# Substitutions in a minibinder against a TetR family transcriptional regulator

A phenylalanine stood out in the site on the target, a TetR family transcriptional regulator. It lay among nonpolar side chains from two helical segments, bordered by charged residues and a loop. The binder was a helical miniprotein of 91 residues.

Target sequence: MAEERTPEVARATERVVSTPGADLRPAQRARYMRIIGTAKELATEGGYEAVQMRAVADRSGVALGTVYRYFPSKNHLLVVALVLEFEAARRRFADVELPGETPHDRLMVVFRASVEHLEDKPRLYDALVRATMFADASSAPELDHLGNVLTELFARAAGIDTVTEEVLNAVHIIADVWMSALVSWAAGRQGTREVLAHTDTAVTLVFDRLERLQRAS

Starting binder sequence: GMTPEEEKEERHHQRLLRLNRRQAKSLRFVEANGDPDDPADRAMKARLQYEIVKVLNLIIFGSVDGNEELIEQMEADVAGDDVYDAAVAAQ

The predicted pose of the binder on its target:
Amino acid sequence: MAEERTPEVARATERVVSTPGADLRPAQRARYMRIIGTAKELATEGGYEAVQMRAVADRSGVALGTVYRYFPSKNHLLVVALVLEFEAARRRFADVELPGETPHDRLMVVFRASVEHLEDKPRLYDALVRATMFADASSAPELDHLGNVLTELFARAAGIDTVTEEVLNAVHIIADVWMSALVSWAAGRQGTREVLAHTDTAVTLVFDRLERLQRAS
Amino acid sequence: GMTPEEEKEERHHQRLLRLNRRQAKSLRFVEANGDPDDPADRAMKARLQYEIVKVLNLIIFGSVDGNEELIEQMEADVAGDDVYDAAVAAQ
């Protein structure tokens, strides 16, 4: 038996882990965002190793002490950058129509588009993904929030009419497999073709299981 | 208030969403009404599948710079897709 989750429960969970920098005053937020933008520029140009806190400070025009006040490490900075990237993706995705007759097919369209973007900006995404691998407990709230954002994005992409706790858990597992595949890609262990194949297998297995449970009820 | 840059980004986003909606409609039409043995229908389906992924990438990641010519071509193709769909429906 699956119980449908209410928007109030989901919103309460998200309020505990809020958008990075949302509570900053306008001038503080402007500096916060400028630091993040500079880190992304450096990552795009030279990957994870190019993102050094002094280089970020020098290029952004923000004093090094102020940079550290907002971001205790380069990994925390890059994790925040990744979170904001996917929050923007979630907002932009809200009104998108996806082709496909099944949740599996619709979700795979999103994964194919995402892989194409990785191929377009490989050094940026190598840096962002590697930062999630190296992050410590200080980034745990941001990483938890990332998981929630990805889960919501993928549930929307799948186009499931009745979103139960069971469905959310299933989609969260898919998000975990996707992130693990990206880690393998960043480590040079898999190409993007293998990332898609691995993810496709996970999506197939998860939705086959959900379908069998629905028929058994 | 939006800044001029934010307004430009929003216009590009809406433009991409319109393209996404029209491409999705055309793909559903050719899947339902096209002849899978007709090379033209196969080519149209394949092109739409490919272009939908490209547009989705642009929507999700906001990467519009350097892609204006591609987007303009896709928009022109939508007009041709409408003519094609009407011709198939008339058969």

All structures and binding outcomes described here were predicted by computer, and none was measured.

In the starting design, binder helix 1 ran along the target loop from Asp95 to Pro99, while binder helix 2 set Leu56 and Ile60 against that phenylalanine, target Phe93. Each mutant was made from and compared with the working design, meaning the best design up to that point. Substitutions always refer to the binder.

## 1. Leu17Gln and Val53Met

With Leu17Gln in helix 1 and Val53Met in helix 2, predicted binding was much weaker. Binder Leu17 had rested against target Asp95 and Val96, and Val53 against target Arg112 and Ala113. The mutant could not be placed reliably on the target. Added polarity at 17 or added length at 53 may have been responsible, and neither substitution was kept.

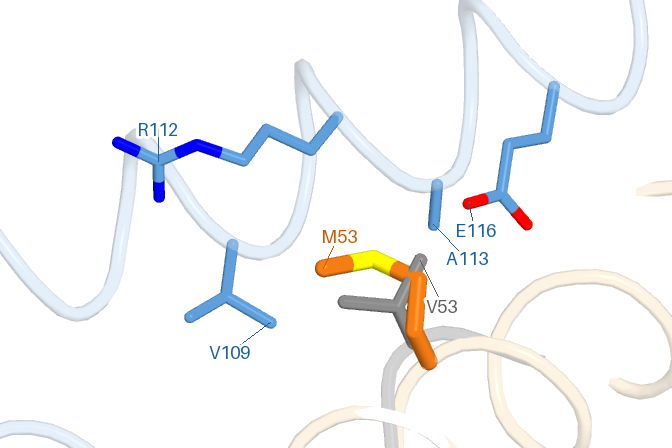
Val53Met near target Val109, Arg112, Ala113 and Glu116, with the old side chain gray, the new one orange and target residues blue. In every panel, a dashed line is a polar contact in that particular model; some don't hold up in repeat predictions, and the text doesn't count them.

## 2. Ala24Tyr

Ala24Tyr in helix 1 gave a poorer predicted binder and was dropped. The alanine had only grazed target Glu97. No dependable bound structure emerged for the mutant, but a large aromatic ring may have been too bulky so close to the target loop.

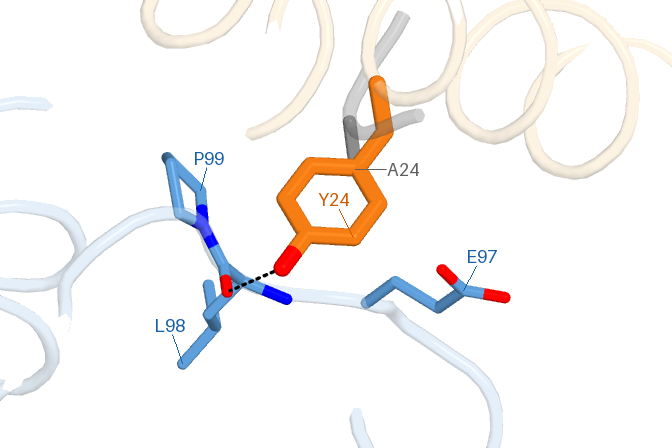
Ala24Tyr beside target Glu97, Leu98 and Pro99.

## 3. Leu56Trp and Ile60Val

Together, Leu56Trp and Ile60Val in helix 2 were expected to reduce affinity greatly. Binder Leu56 had nestled among target Phe93, Val96, Leu98, Val109, Val110 and Ala113, while Ile60 had touched target Ala89 and Phe93. The mutant's binding arrangement was uncertain. Tryptophan may have overfilled its pocket, or the shorter valine may have left a gap. The pair was discarded.

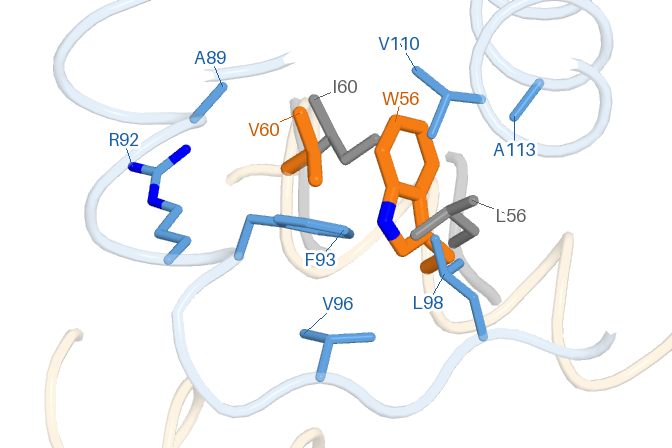
Leu56Trp and Ile60Val with target residues including Ala89, Phe93, Val96 and Val110.

## 4. Lys54Arg

Lys54Arg in helix 2 left predicted binding about the same. The lysine had formed a salt bridge with target Glu116, whereas the arginine, although also positive, hardly reached it. That bridge therefore appeared to contribute little. The working design retained lysine.

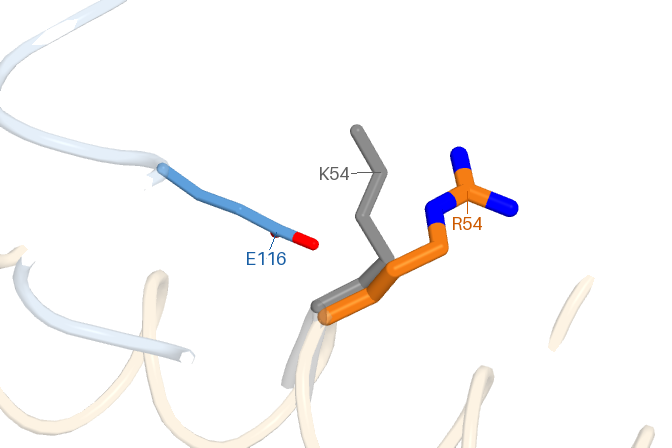
Lys54Arg beside target Glu116.

## 5. Asn20Arg and Ile59Phe

The mutant carrying Asn20Arg in helix 1 and Ile59Phe in helix 2 was a far poorer predicted binder. Binder Asn20 had hydrogen-bonded to the backbone of target Glu97, and Ile59 had lain against target Arg92 and Val96. No trustworthy complex was obtained. Arginine may have been too long to reproduce the hydrogen bond, or phenylalanine too broad for the space. Neither was carried forward.

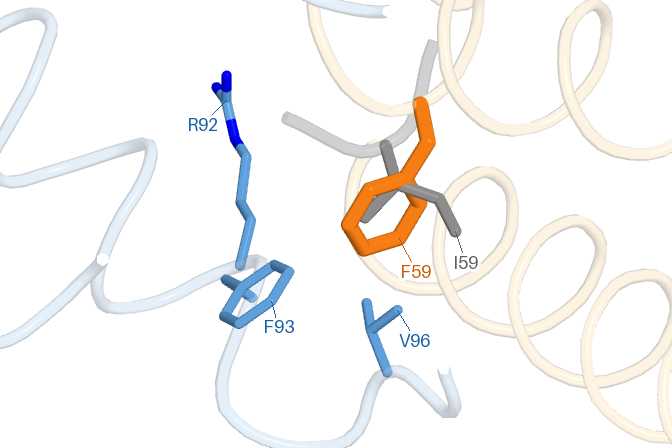
Ile59Phe near target Arg92, Phe93 and Val96, with the mutant superimposed on the earlier design's pose.

## 6. Leu56Arg

Leu56Arg was predicted to weaken binding severely. The leucine had occupied the nonpolar pocket around target Phe93, Val96 and Val110, and the mutant had no well-defined position on the target. Burying a charge without a partner is costly, which probably accounted for the result. The starting sequence remained the working design.

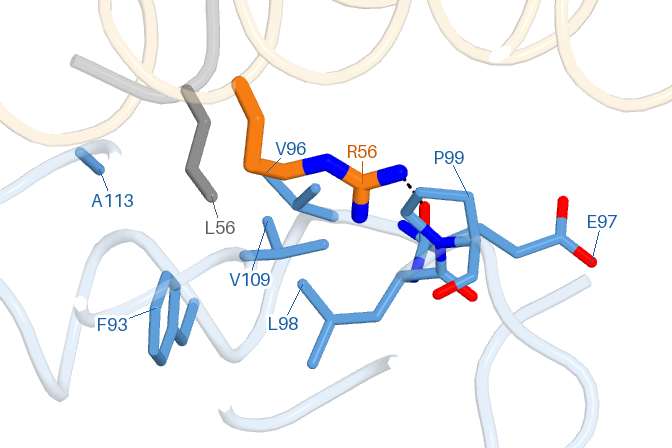
Leu56Arg with target residues including Phe93, Val96, Leu98, Val109 and Ala113.

## 7. Ile60Met

Ile60Met was predicted to strengthen binding greatly. Methionine kept the isoleucine's contacts with target Ala89 and Phe93 and its backbone hydrogen bond to target Arg92, and it also reached target Val110 and Leu153. Its longer, flexible, unbranched side chain probably filled the hydrophobic recess more completely.

Nearby, binder Asn57 gained a hydrogen bond to target Asp120, and binder Phe61 settled against target Phe86 and Ala89, although binder Leu56 lost touch with target Leu98. This mutant became the working design.

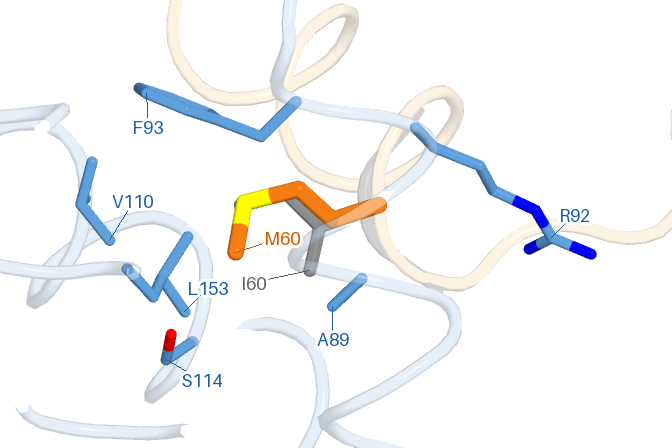
Ile60Met with target residues including Ala89, Phe93, Val110 and Leu153.

## 8. Ala24Glu

Predicted binding was weaker with Ala24Glu. In the working design the alanine now rested on target Glu97, and glutamate extended that contact to target Pro99. It also brought a negative charge next to acidic Glu97, and repulsion may have outweighed the extra packing. The substitution was not kept.

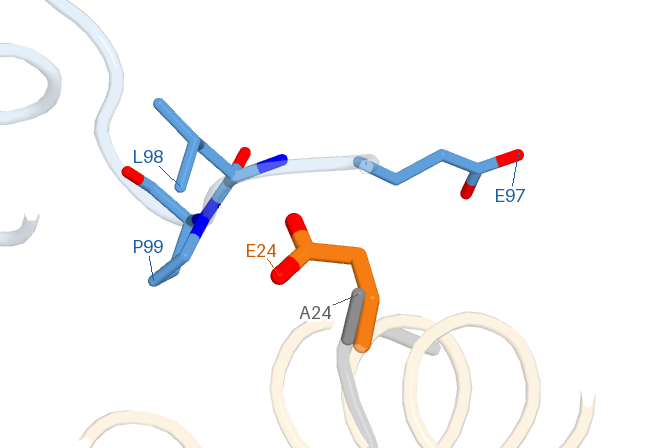
Ala24Glu beside target Glu97, Leu98 and Pro99.

## 9. Ala24Val

Ala24Val was expected to enhance affinity. Where alanine had met only target Glu97, valine also touched Leu98 and Pro99, and binder Arg28 gained a hydrogen bond to the backbone of target Leu98. A compact nonpolar side chain seemed to suit this loop, adding contact without the bulk of tyrosine or the charge of glutamate. Val24 joined Met60 in the working design.

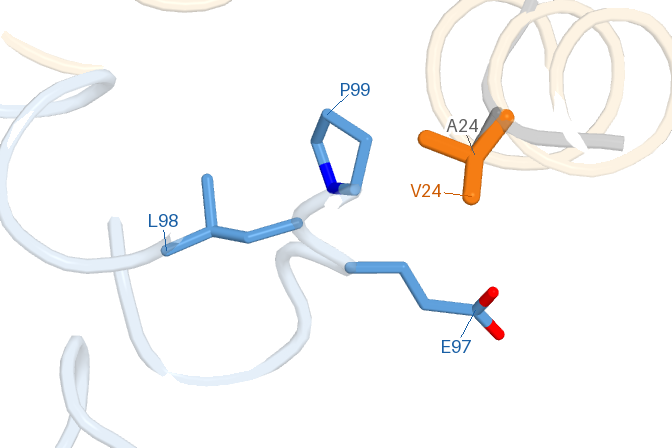
Ala24Val beside target Glu97, Leu98 and Pro99.

## 10. Met60Thr

Met60Thr produced a poorer predicted binder. Threonine still touched target Ala89 but lost Phe93, Val110 and the backbone hydrogen bond to Arg92. Binder Leu56 regained contact with target Leu98, which evidently did not compensate. Like isoleucine, threonine branches near the backbone and probably lacked the reach of methionine, which was retained.

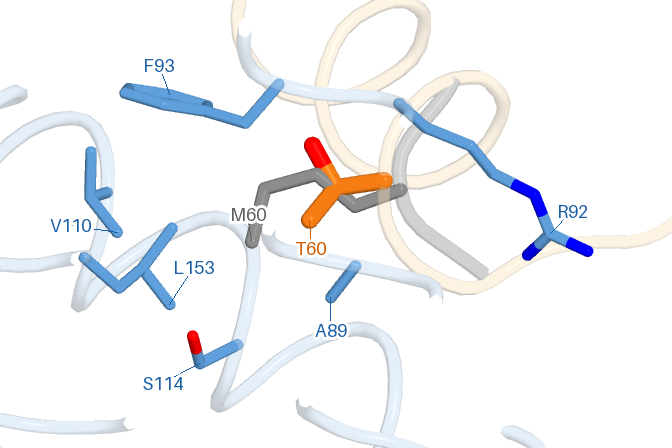
Met60Thr with target residues including Ala89, Arg92, Phe93 and Val110.

## 11. Phe61Tyr

Phe61Tyr in helix 2 made little difference to predicted binding. Both rings lay against target Phe86, Ala89, Ser114 and His117, and tyrosine added a hydrogen bond to Ser114. That bond may only have repaid the cost of removing water from the hydroxyl group. Phenylalanine stayed.

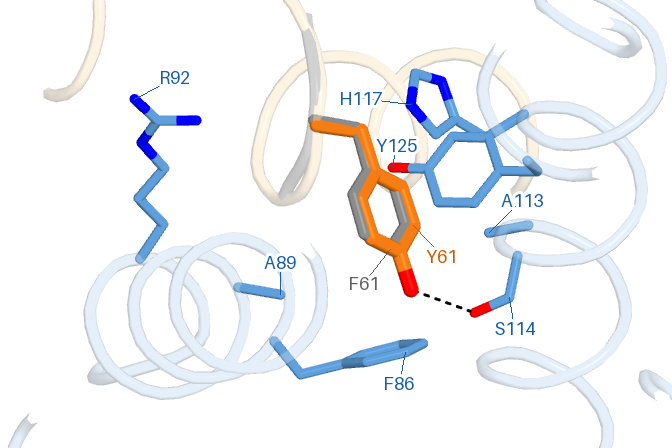
Phe61Tyr with target residues including Phe86, Ala89, Ser114 and His117.

## 12. Val30Leu and Asn57Ser

Expected affinity was essentially unchanged by Val30Leu in helix 1 with Asn57Ser in helix 2. Neither side chain at 30 had a lasting contact with the target. Binder Asn57 had touched target His117 and hydrogen-bonded to target Asp120. Serine instead bonded to the target backbone at Ala113 and His117 and lay against Ala113 and Glu116. One set of polar contacts may have replaced another of similar value. The pair was not adopted.

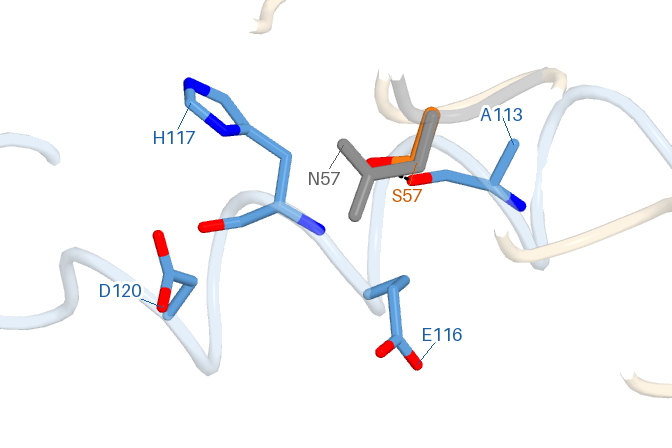
Asn57Ser near target Ala113, Glu116, His117 and Asp120.

## 13. Val53Pro

The Val53Pro mutant was a comparable predicted binder. Proline preserved the valine's contacts with target Arg112 and Ala113. Binder Asn57 picked up target Ala113 and Glu116, while binder Phe61 lost target Ser114. Proline often disrupts helices, but here its compact ring apparently served much as valine had. The working design kept valine.

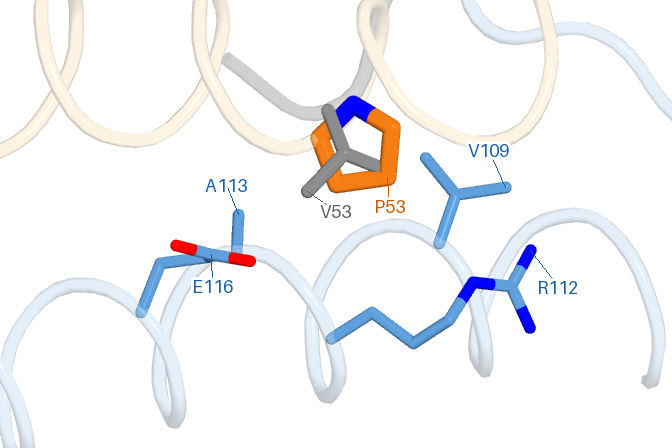
Val53Pro near target Val109, Arg112, Ala113 and Glu116.

## 14. Leu17Phe and Arg21Lys

Combining Leu17Phe and Arg21Lys in helix 1 made predicted binding much weaker. Phenylalanine touched target Asp95 and Val96 as leucine had, but lysine only brushed target Glu97, against which arginine had packed. Binder Asn57 also traded its hydrogen bond with target Asp120 for one to the backbone of target Ala113. These modest shifts did not readily explain so large a loss, and neither substitution could be singled out. Both were dropped.

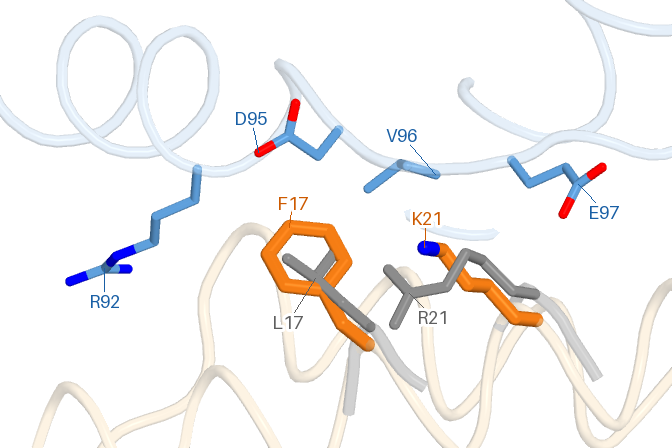
Leu17Phe and Arg21Lys near target Arg92, Asp95, Val96 and Glu97.

## 15. Tyr50Arg and Asp82Glu

Predicted binding was stronger with Tyr50Arg in helix 2 and Asp82Glu in helix 3. Neither position made persistent contact with the target before or after. Elsewhere, binder Lys54 gained a salt bridge with target Asp120, and binder Asn57 a hydrogen bond to target Glu116. The effect was presumably indirect, perhaps through altered local charge or helix packing, and could not be assigned to either substitution alone. Both were carried forward.

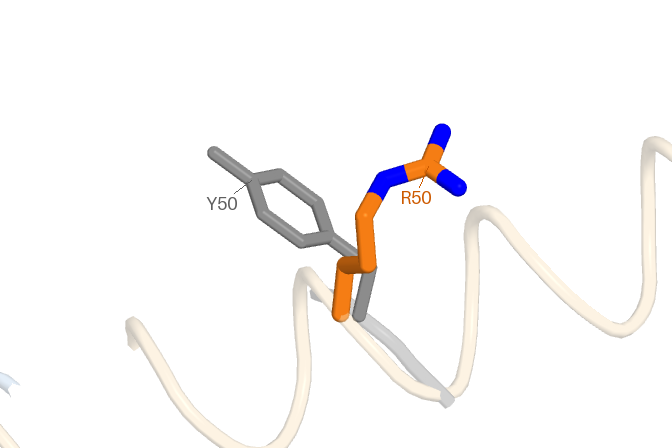
Tyr50Arg, with no target residue close enough to be drawn.

## The final design and what the predictions favored

The best design overall carried Ala24Val, Tyr50Arg, Ile60Met and Asp82Glu. It was a far better predicted binder than the starting design, and its interface was modelled with confidence.

Final binder sequence: GMTPEEEKEERHHQRLLRLNRRQVKSLRFVEANGDPDDPADRAMKARLQREIVKVLNLIMFGSVDGNEELIEQMEADVAGDEVYDAAVAAQ

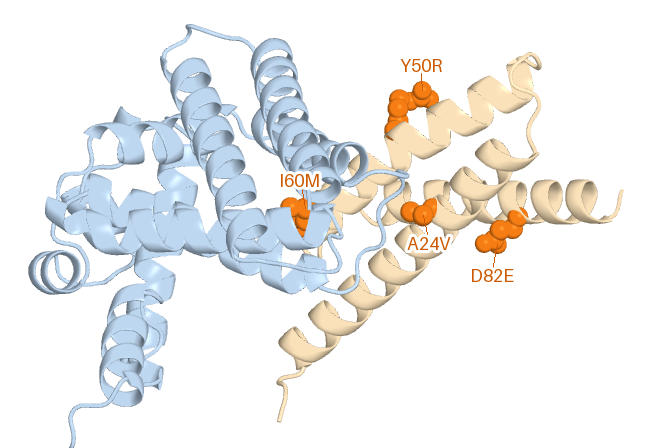
The whole final complex, with the target pale blue, the binder pale orange and the side chains that differ from the start as orange spheres.

The predictions favored a nonpolar core on binder helix 2, with Leu56 and Met60 against target Phe93 and Val110, flanked by Ile59 and an aromatic ring at 61. Position 60 did best with a long, flexible hydrophobic side chain, while 61 accepted phenylalanine or tyrosine.

Along the target loop, they favored a compact nonpolar valine at binder position 24. Binder Leu17 and Arg21 supplied further packing there, and Asn20 and Arg28 hydrogen-bonded to the target backbone. Binder positions 53, 54 and 57 were more permissive, tolerating an alternative compact, basic and small polar residue, respectively.

The predictions argued against arginine at 56, shorter branched residues at 60, and a large ring or negative charge at 24. Substitutions at 17, 20, 21 and 59, like tryptophan at 56 and methionine at 53, were tested only in pairs that fared badly, so they warranted caution without being individually ruled out.